The surface this binder covers is a patch of helices and adjoining loops on a helix-turn-helix transcriptional regulator from Bacillaceae. It mixes hydrophobic side chains and exposed backbone with charged residues.

Target sequence: MKAENILGTRLKKLRGEKGFSQKEFGAIFGLTNFQISRYEKGTANPDPDLITKFADYFEVTTDYLLGRVDERDSYISIAFEDGGKEPLSEDEKEHLEEMLKNFRETKKRWLKARGLTEDDL

The binder is a nanobody, numbered sequentially rather than by an antibody scheme.

Starting design: QVQLVESGGGVVQAGGSLRLSCAASGSTSNIVSMAWYRQAPGNVRRLVAAINNETGAINYEDSVRGRFTISRDNAENTVSLQMNSLKPEDTAIYYCNVHVWDPVRRRLLESWGQGTQVTVSS

Computed backbone of the complex, before any changes:
């Protein structure tokens, strides 16, 4: 049984969602379309530095690209005190995003009122 | 934020030349790549030429190789596209594109210019 090409499959999917050709995507990183094609097919592997750059570009984790997690987003699974973990529904993610946004805005106002920034904490 | 202003577009006869210029301003210290894209009517925007600032690598669309030359000046805030031997097929809106590393957010941010029209009449 051949190993799954998770990295190449996820790269191809993410690139396709942006609407970029292999040449367009590669150009950002100084790579040819042939190099990108080999990464997507799994006939070559990008080095770790390049994997990190791809993750940064697509705003996903390196764990997602490497297949260690199935969720592309950085959203946190909620862990309960009994050791259970539950994935968030789309409705729950939306509400938590709104709550986090509000929390961050309130924190910014609190810091600004005191002449502080995040770095002062 | 990086703001981009394109210039140098216009109307030219087939076989002629134009030079496009793109000035970047704002938070320009971490520009990773600079590129020109073009969009012909009824088509999606596609890469014409790019420079990666980290590696110096240059990429061209096959149809422009040998006719177009991308360059970045010593100030490194301006990217230019010298377009020679222009053909009617080169008629498009040309857009400047940059990618900038934001070290605070650890994000690669993309910026686009408003575009400049190039029209090549036969």
């Amino acid at each position: 049984m051949k190993a799954e090409n998770i990295l190449g499959t996820r790269l191809k999917k993410l690139r396709g969602e942006k609407g970029f050709s292999q040449k367009e995507f590669g150009a950002i990183f100084g790579l040819t379309n042939f190099q990108i094609s080999r990464y997507e097919k799994g006939t070559a592997n990008p080095d770790p530095d390049l994997i990190t750059k791809f993750a940064d570009y697509f705003e996903v984790t390196t764990d997602y690209l490497l297949g260690r997690v199935d969720e592309r987003d950085s959203y946190i699974s909620i862990a309960f005190e009994d050791g259970g973990k539950e994935p968030l529904s789309e409705d729950e993610k939306e509400h938590l995003e709104e709550m986090l946004k509000n929390f961050r805005e309130t924190k910014k106002r609190w810091l600004k009122a005191r002449g502080l920034t995040e770095d002062d904490l | 934020q990086v703001q981009l202003v394109e210039s140098g577009g216009g109307v030219v006869q087939a076989g002629g030349s134009l030079r496009l210029s793109c000035a970047a301003s704002g938070s320009t210290s971490n520009i990773v790549s600079m590129a020109w894209y073009r969009q012909a009517p009824g088509n999606v925007r596609r890469l014409v030429a790019a420079i990666n600032n980290e590696t110096g690598a240059i990429n061209y669309e096959d149809s422009v190789r040998g006719r177009f030359t991308i360059s970045r000046d010593n100030a490194e805030n301006t990217v230019s596209l010298q377009m020679n031997s222009l053909k009617p097929e080169d008629t498009a809106i040309y857009y400047c594109n940059v990618h900038v590393w934001d070290p605070v957010r650890r994000r690669l941010l993309e910026s686009w210019g408003q575009g400049t029209q190039v029209t090549v009449s036969s």

Its CDR loops meet target I28, F29, G30 and the stretch from K53 to E59, while its framework meets target K23 and E24. Each trial is compared with the reference, the best design so far. All structures and binding changes here are computed predictions, not observations.

A note on T55N: it improves predicted affinity. In CDR2, threonine only grazes target G30, whereas asparagine hydrogen bonds to that residue's backbone. Glycine leaves its backbone accessible, and the longer amide probably helps by reaching it. This design becomes the reference.

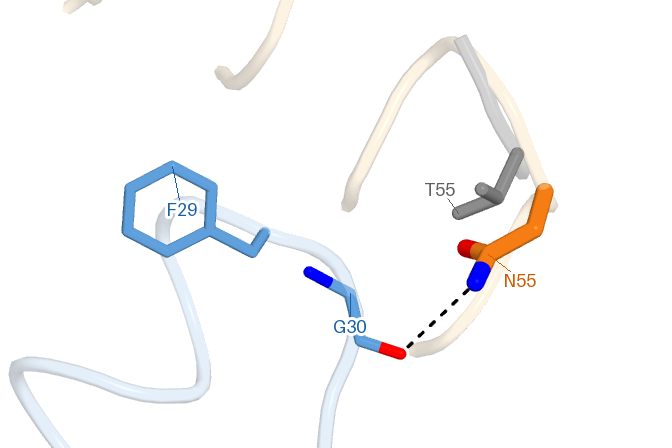
T55N beside target F29 and G30, with the old side chain gray, the new one orange and target residues blue. Throughout, dashed lines are the polar contacts of just the one model drawn; the text follows the consensus of the predictions, so the two can differ.

The change modeled next is N59G, and it appears to impair binding severely. The CDR2 asparagine rests against target A27, but the glycine variant cannot be placed reliably on the target. Removing the side chain altogether may leave this stretch too flexible.

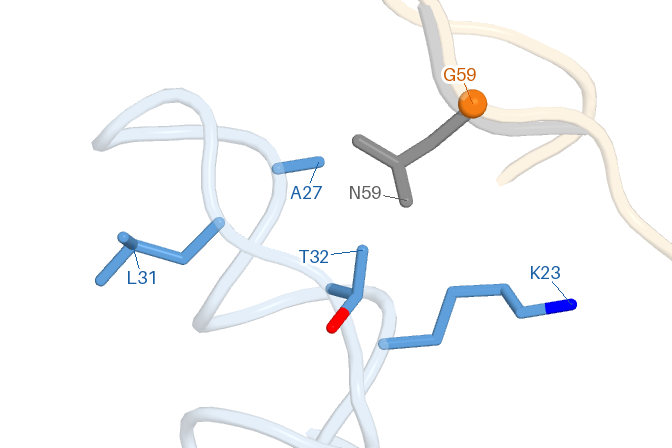
N59G laid onto the earlier pose, near target K23, A27, L31 and T32.

Under A57Y, predicted affinity hardly moves. Alanine at this CDR2 position touches only target G30, while tyrosine extends across L31 and T32 too, and binder R107 gains packing against target E59. The contacts do not explain why the extra coverage brings no benefit. The reference keeps alanine.

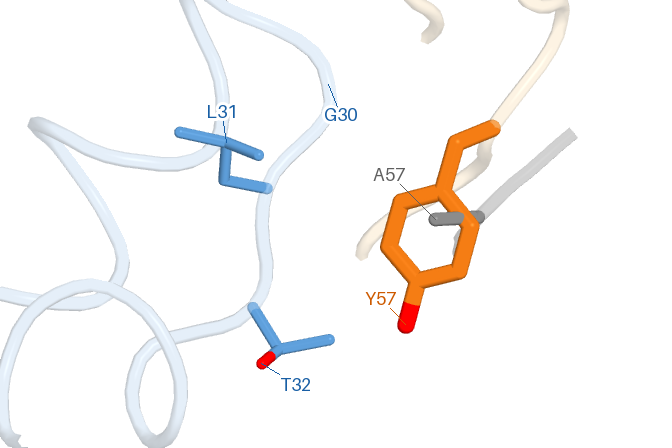
A57Y with target G30, L31 and T32.

The bottom line on L108K is poorer predicted binding. This CDR3 leucine lies against target F29 and Y57, and lysine keeps only the tyrosine contact, though binder R107 settles against target E59. A charged tip probably suits this aromatic patch less well, and leucine stays.

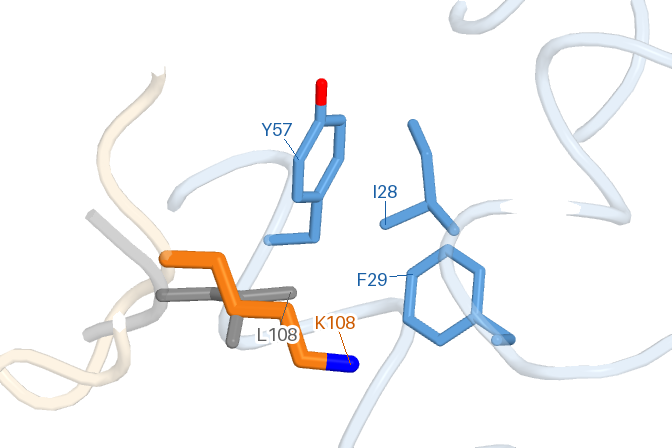
L108K with target I28, F29 and Y57.

As for N59S+R107S+L108I, it greatly weakens predicted affinity. Binder S59 only skims target A27 and its neighbors, S107 in CDR3 gives up a salt bridge to target E59, and I108 loses target F29. Any of these losses could contribute, and none of the changes is kept.

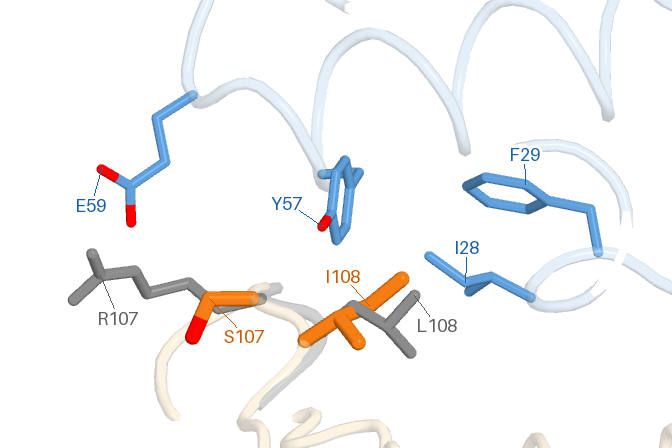
R107S+L108I with target I28, F29, Y57 and E59.

Modeled here is V104S, which appears to leave binding essentially unaffected. Neither side chain at this CDR3 position holds a lasting contact with the target, so swapping a greasy group for a hydroxyl probably matters little. Binder R107 gains packing on target E59, but the reference stands.

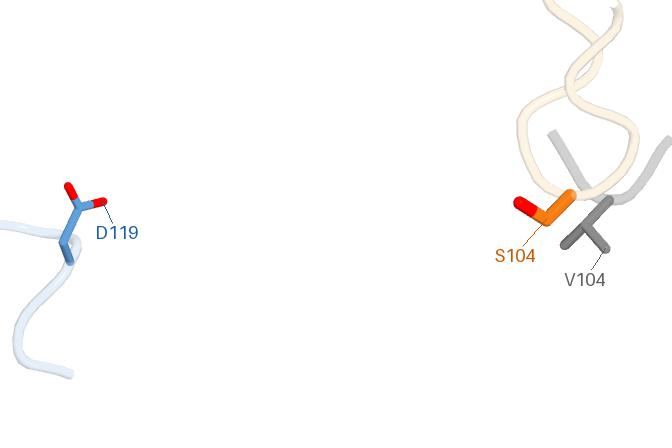
V104S with target D119.

Under N52V, predicted affinity drops sharply. The CDR2 asparagine hydrogen bonds to the backbone of target I28 and lies against G30. Valine touches target F29 and G30, but its side chain cannot hydrogen bond, and binder N55 also loses its bond to G30. Packing seems a poor substitute for these polar anchors, so N52 stays.

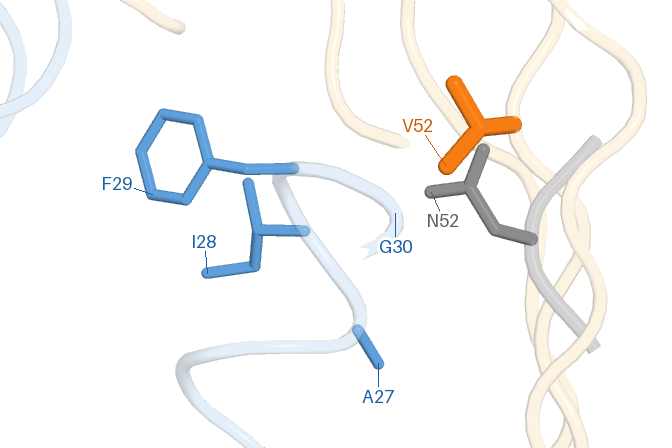
N52V with target A27, I28, F29 and G30.

The verdict on A50G+A57Y+N59S is improved predicted binding. All three sit in CDR2. Binder G50 drops a faint contact with target A27, the new tyrosine covers target G30, L31 and T32, and S59 just brushes target K23 and A27. Binder R107 also packs against target E59. Since A57Y alone is neutral, the smaller neighbors may let the ring settle more favorably, though no single change can take the credit. All three enter the reference.

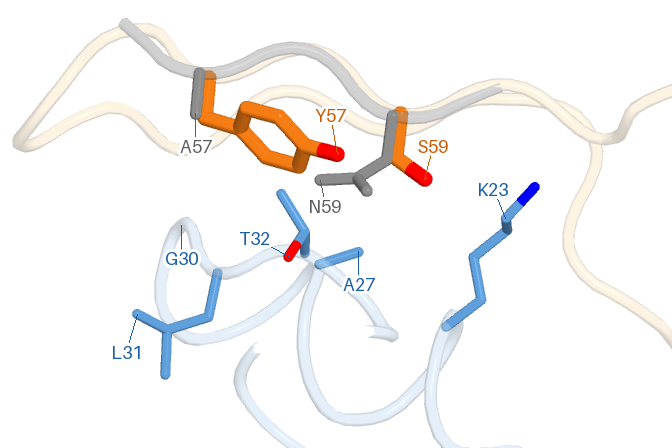
A57Y+N59S with target K23, A27, G30, L31 and T32.

A note on N52M+W101Y+L108I: it weakens predicted affinity substantially. In the reference, binder N52 bonds to target I28, W101 in CDR3 leans on target D56, and L108 meets target F29 and Y57. The variant has no dependable pose. Losing the N52 amide is a plausible cause, but the effects cannot be separated, and the set is dropped.

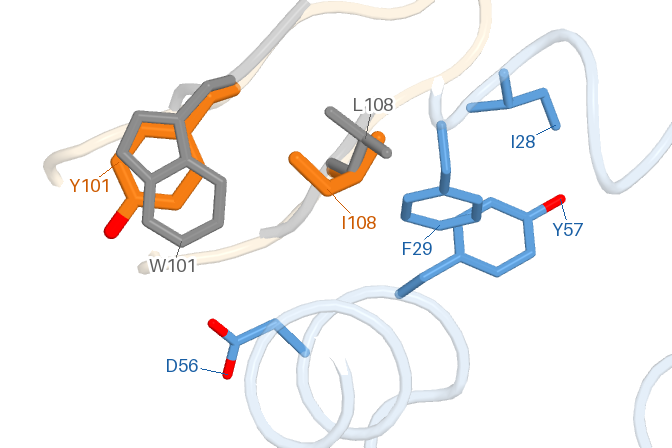
W101Y+L108I laid onto the earlier pose, near target I28, F29, D56 and Y57.

This trial models Y57E+R106K+R107L, which appears to impair binding heavily. It removes the binder tyrosine covering target G30 to T32, an arginine grazing target D56, and another paired with target E59. The new contacts are too uncertain to read. Lost ring packing and less positive charge near the acidic residues could both matter. The reference is unchanged.

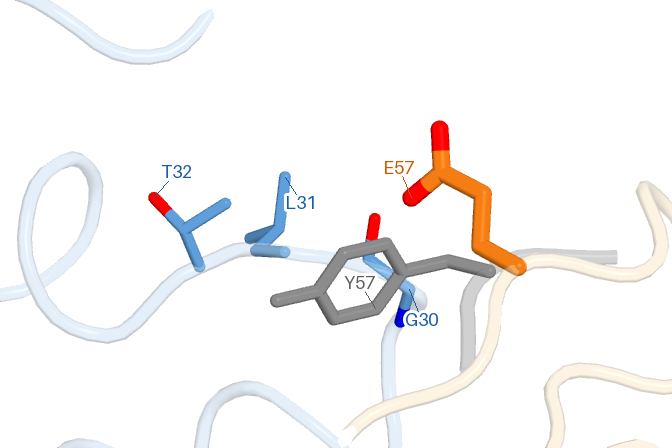
Binder Y57E laid onto the earlier pose, near target G30, L31 and T32.

Under S33I, computed affinity falls steeply. The small CDR1 serine sits against target I28, and no convincing arrangement emerges with isoleucine. A hydrophobic partner for I28 sounds attractive, but there may be no room for a branched side chain. Serine stays.

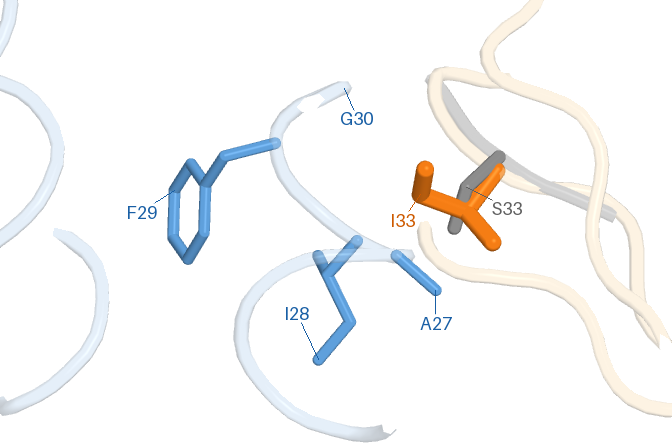
S33I laid onto the earlier pose, near target A27, I28, F29 and G30.

The upshot of H99W is poorer predicted binding. This CDR3 histidine touches target I28, and tryptophan adds target F20 and Y57. The added contacts do not account for the decline, although the larger ring may fit awkwardly. Histidine is retained.

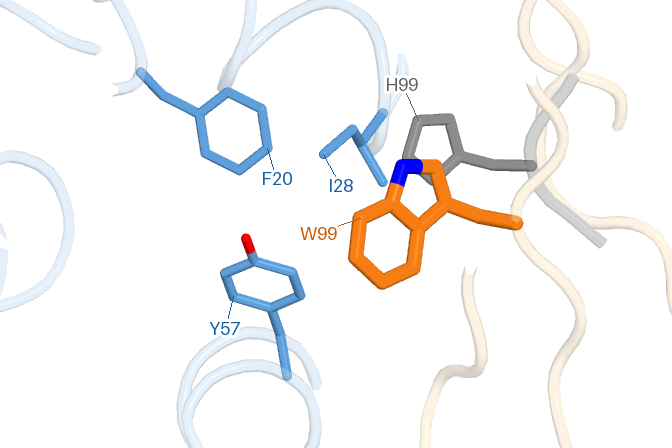
H99W with target F20, I28 and Y57.

As for N52Y, it greatly weakens predicted affinity. The amide that bonds to the backbone of target I28 is gone, and the variant's placement is uncertain. Tyrosine's hydroxyl probably sits too far out to stand in for it, so the reference keeps N52.

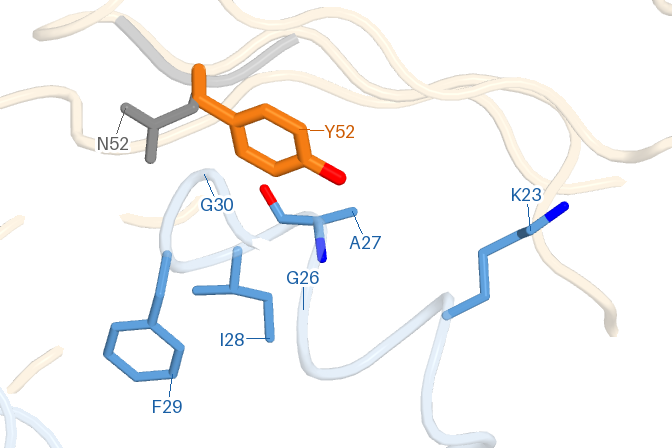
N52Y laid onto the earlier pose, near target K23 and G26 through G30.

Modeled in this case is L108W, and it appears to enhance binding. Tryptophan keeps leucine's contacts with target F29 and Y57 and reaches D56. Binder H99 gains packing and a hydrogen bond with target Y57, while R107 stops packing against target E59. The broad indole ring likely fills this aromatic patch better, and it joins the reference.

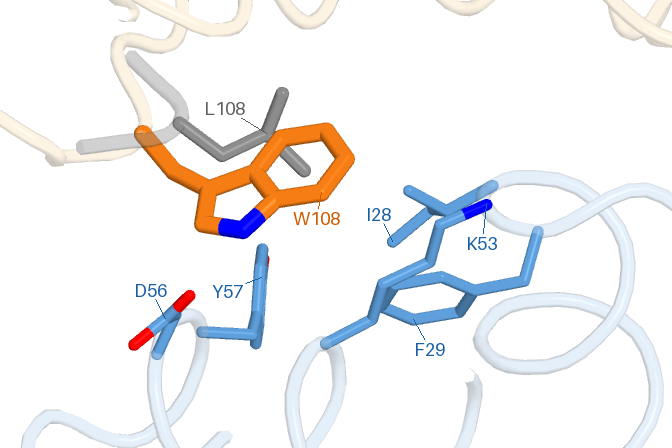
L108W with the old binder laid onto the new pose, near target I28, F29, K53, D56 and Y57.

Under E54D+Y57W+S59R, predicted affinity moves downward. In CDR2, the shorter D54 loses the salt bridge to target K53, and W57 misses target T32. Binder R59 hydrogen bonds to target N33 but brings positive charge against target K23. In the framework, R46 loses its bond to target G19 and L47 its packing on K23. Charge repulsion is one possible cause among several, and the set is discarded.

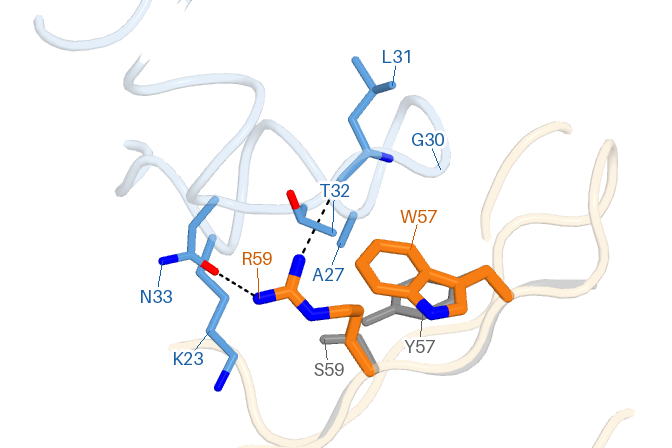
Y57W+S59R with the old binder laid onto the new pose, near target K23, A27 and G30 through N33.

The bottom line on S27N+N52I+Y57R is much poorer predicted binding. Binder position 27, in CDR1, has no stable contact either way. Binder I52 trades the bond to target I28 for packing on F29, and R57 bonds to target G30 but leaves L31 and T32. The binder's N55 hydrogen bond and E54 salt bridge also vanish. This resembles N52V, though the cause is not isolated, and nothing carries forward.

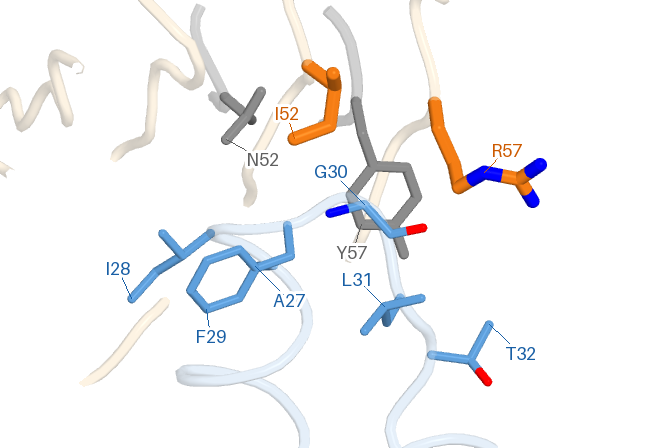
N52I+Y57R with target A27 through T32.

A note on E54K: it leaves predicted affinity about as it is. Glutamate pairs with target K53, whereas lysine finds no lasting partner. Tolerance of a charge reversal suggests that this salt bridge contributes little, perhaps because water competes for it. The reference keeps E54.

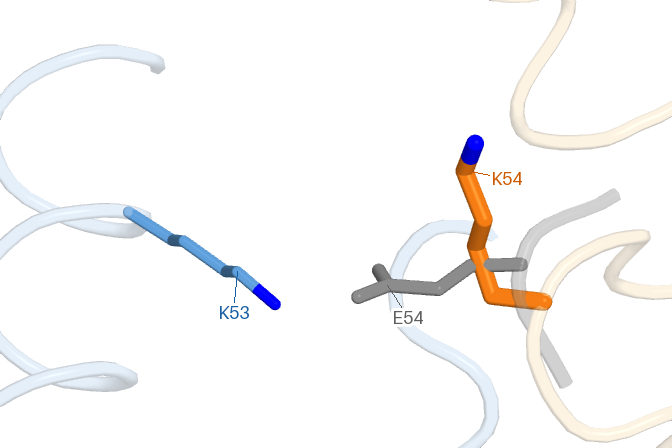
E54K with target K53.

The best design overall carries A50G+T55N+A57Y+N59S+L108W and is predicted to bind far better than the start, with a confidently modeled interface.

Final design: QVQLVESGGGVVQAGGSLRLSCAASGSTSNIVSMAWYRQAPGNVRRLVAGINNENGYISYEDSVRGRFTISRDNAENTVSLQMNSLKPEDTAIYYCNVHVWDPVRRRWLESWGQGTQVTVSS

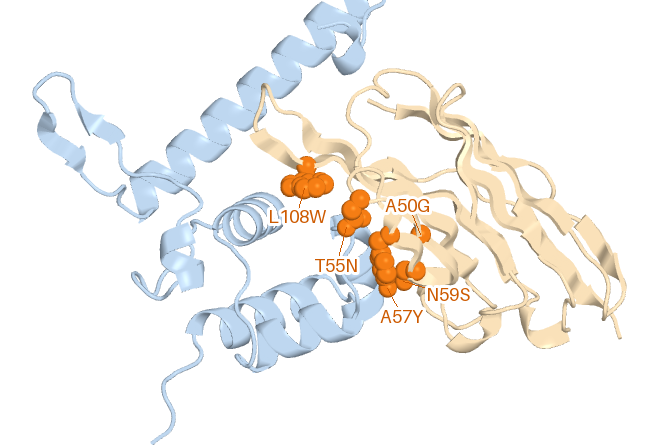
The final complex, with the target pale blue, the binder pale orange and side chains that differ from the start as orange spheres.

The predictions favor a binder that meets the backbone of target I28 and G30 with compact amides, N52 and N55, and covers target F29 and Y57 with a large hydrophobic side chain at 108, where tryptophan is the best tried. They favor a small serine at binder position 33 and histidine at 99 beside target I28. Tyrosine at binder position 57 is part of a gain when accompanied by G50 and S59. Framework residues R46 and D62 pair with target E24 and K23, though no trial changes them.

The changes to avoid, by these predictions, are replacing binder N52, adding bulk at 33 or 99, and putting glycine at 59 or lysine at 108. Positive charge at 59, beside target K23, is also suspect. Binder positions 54 and 104 look more forgiving.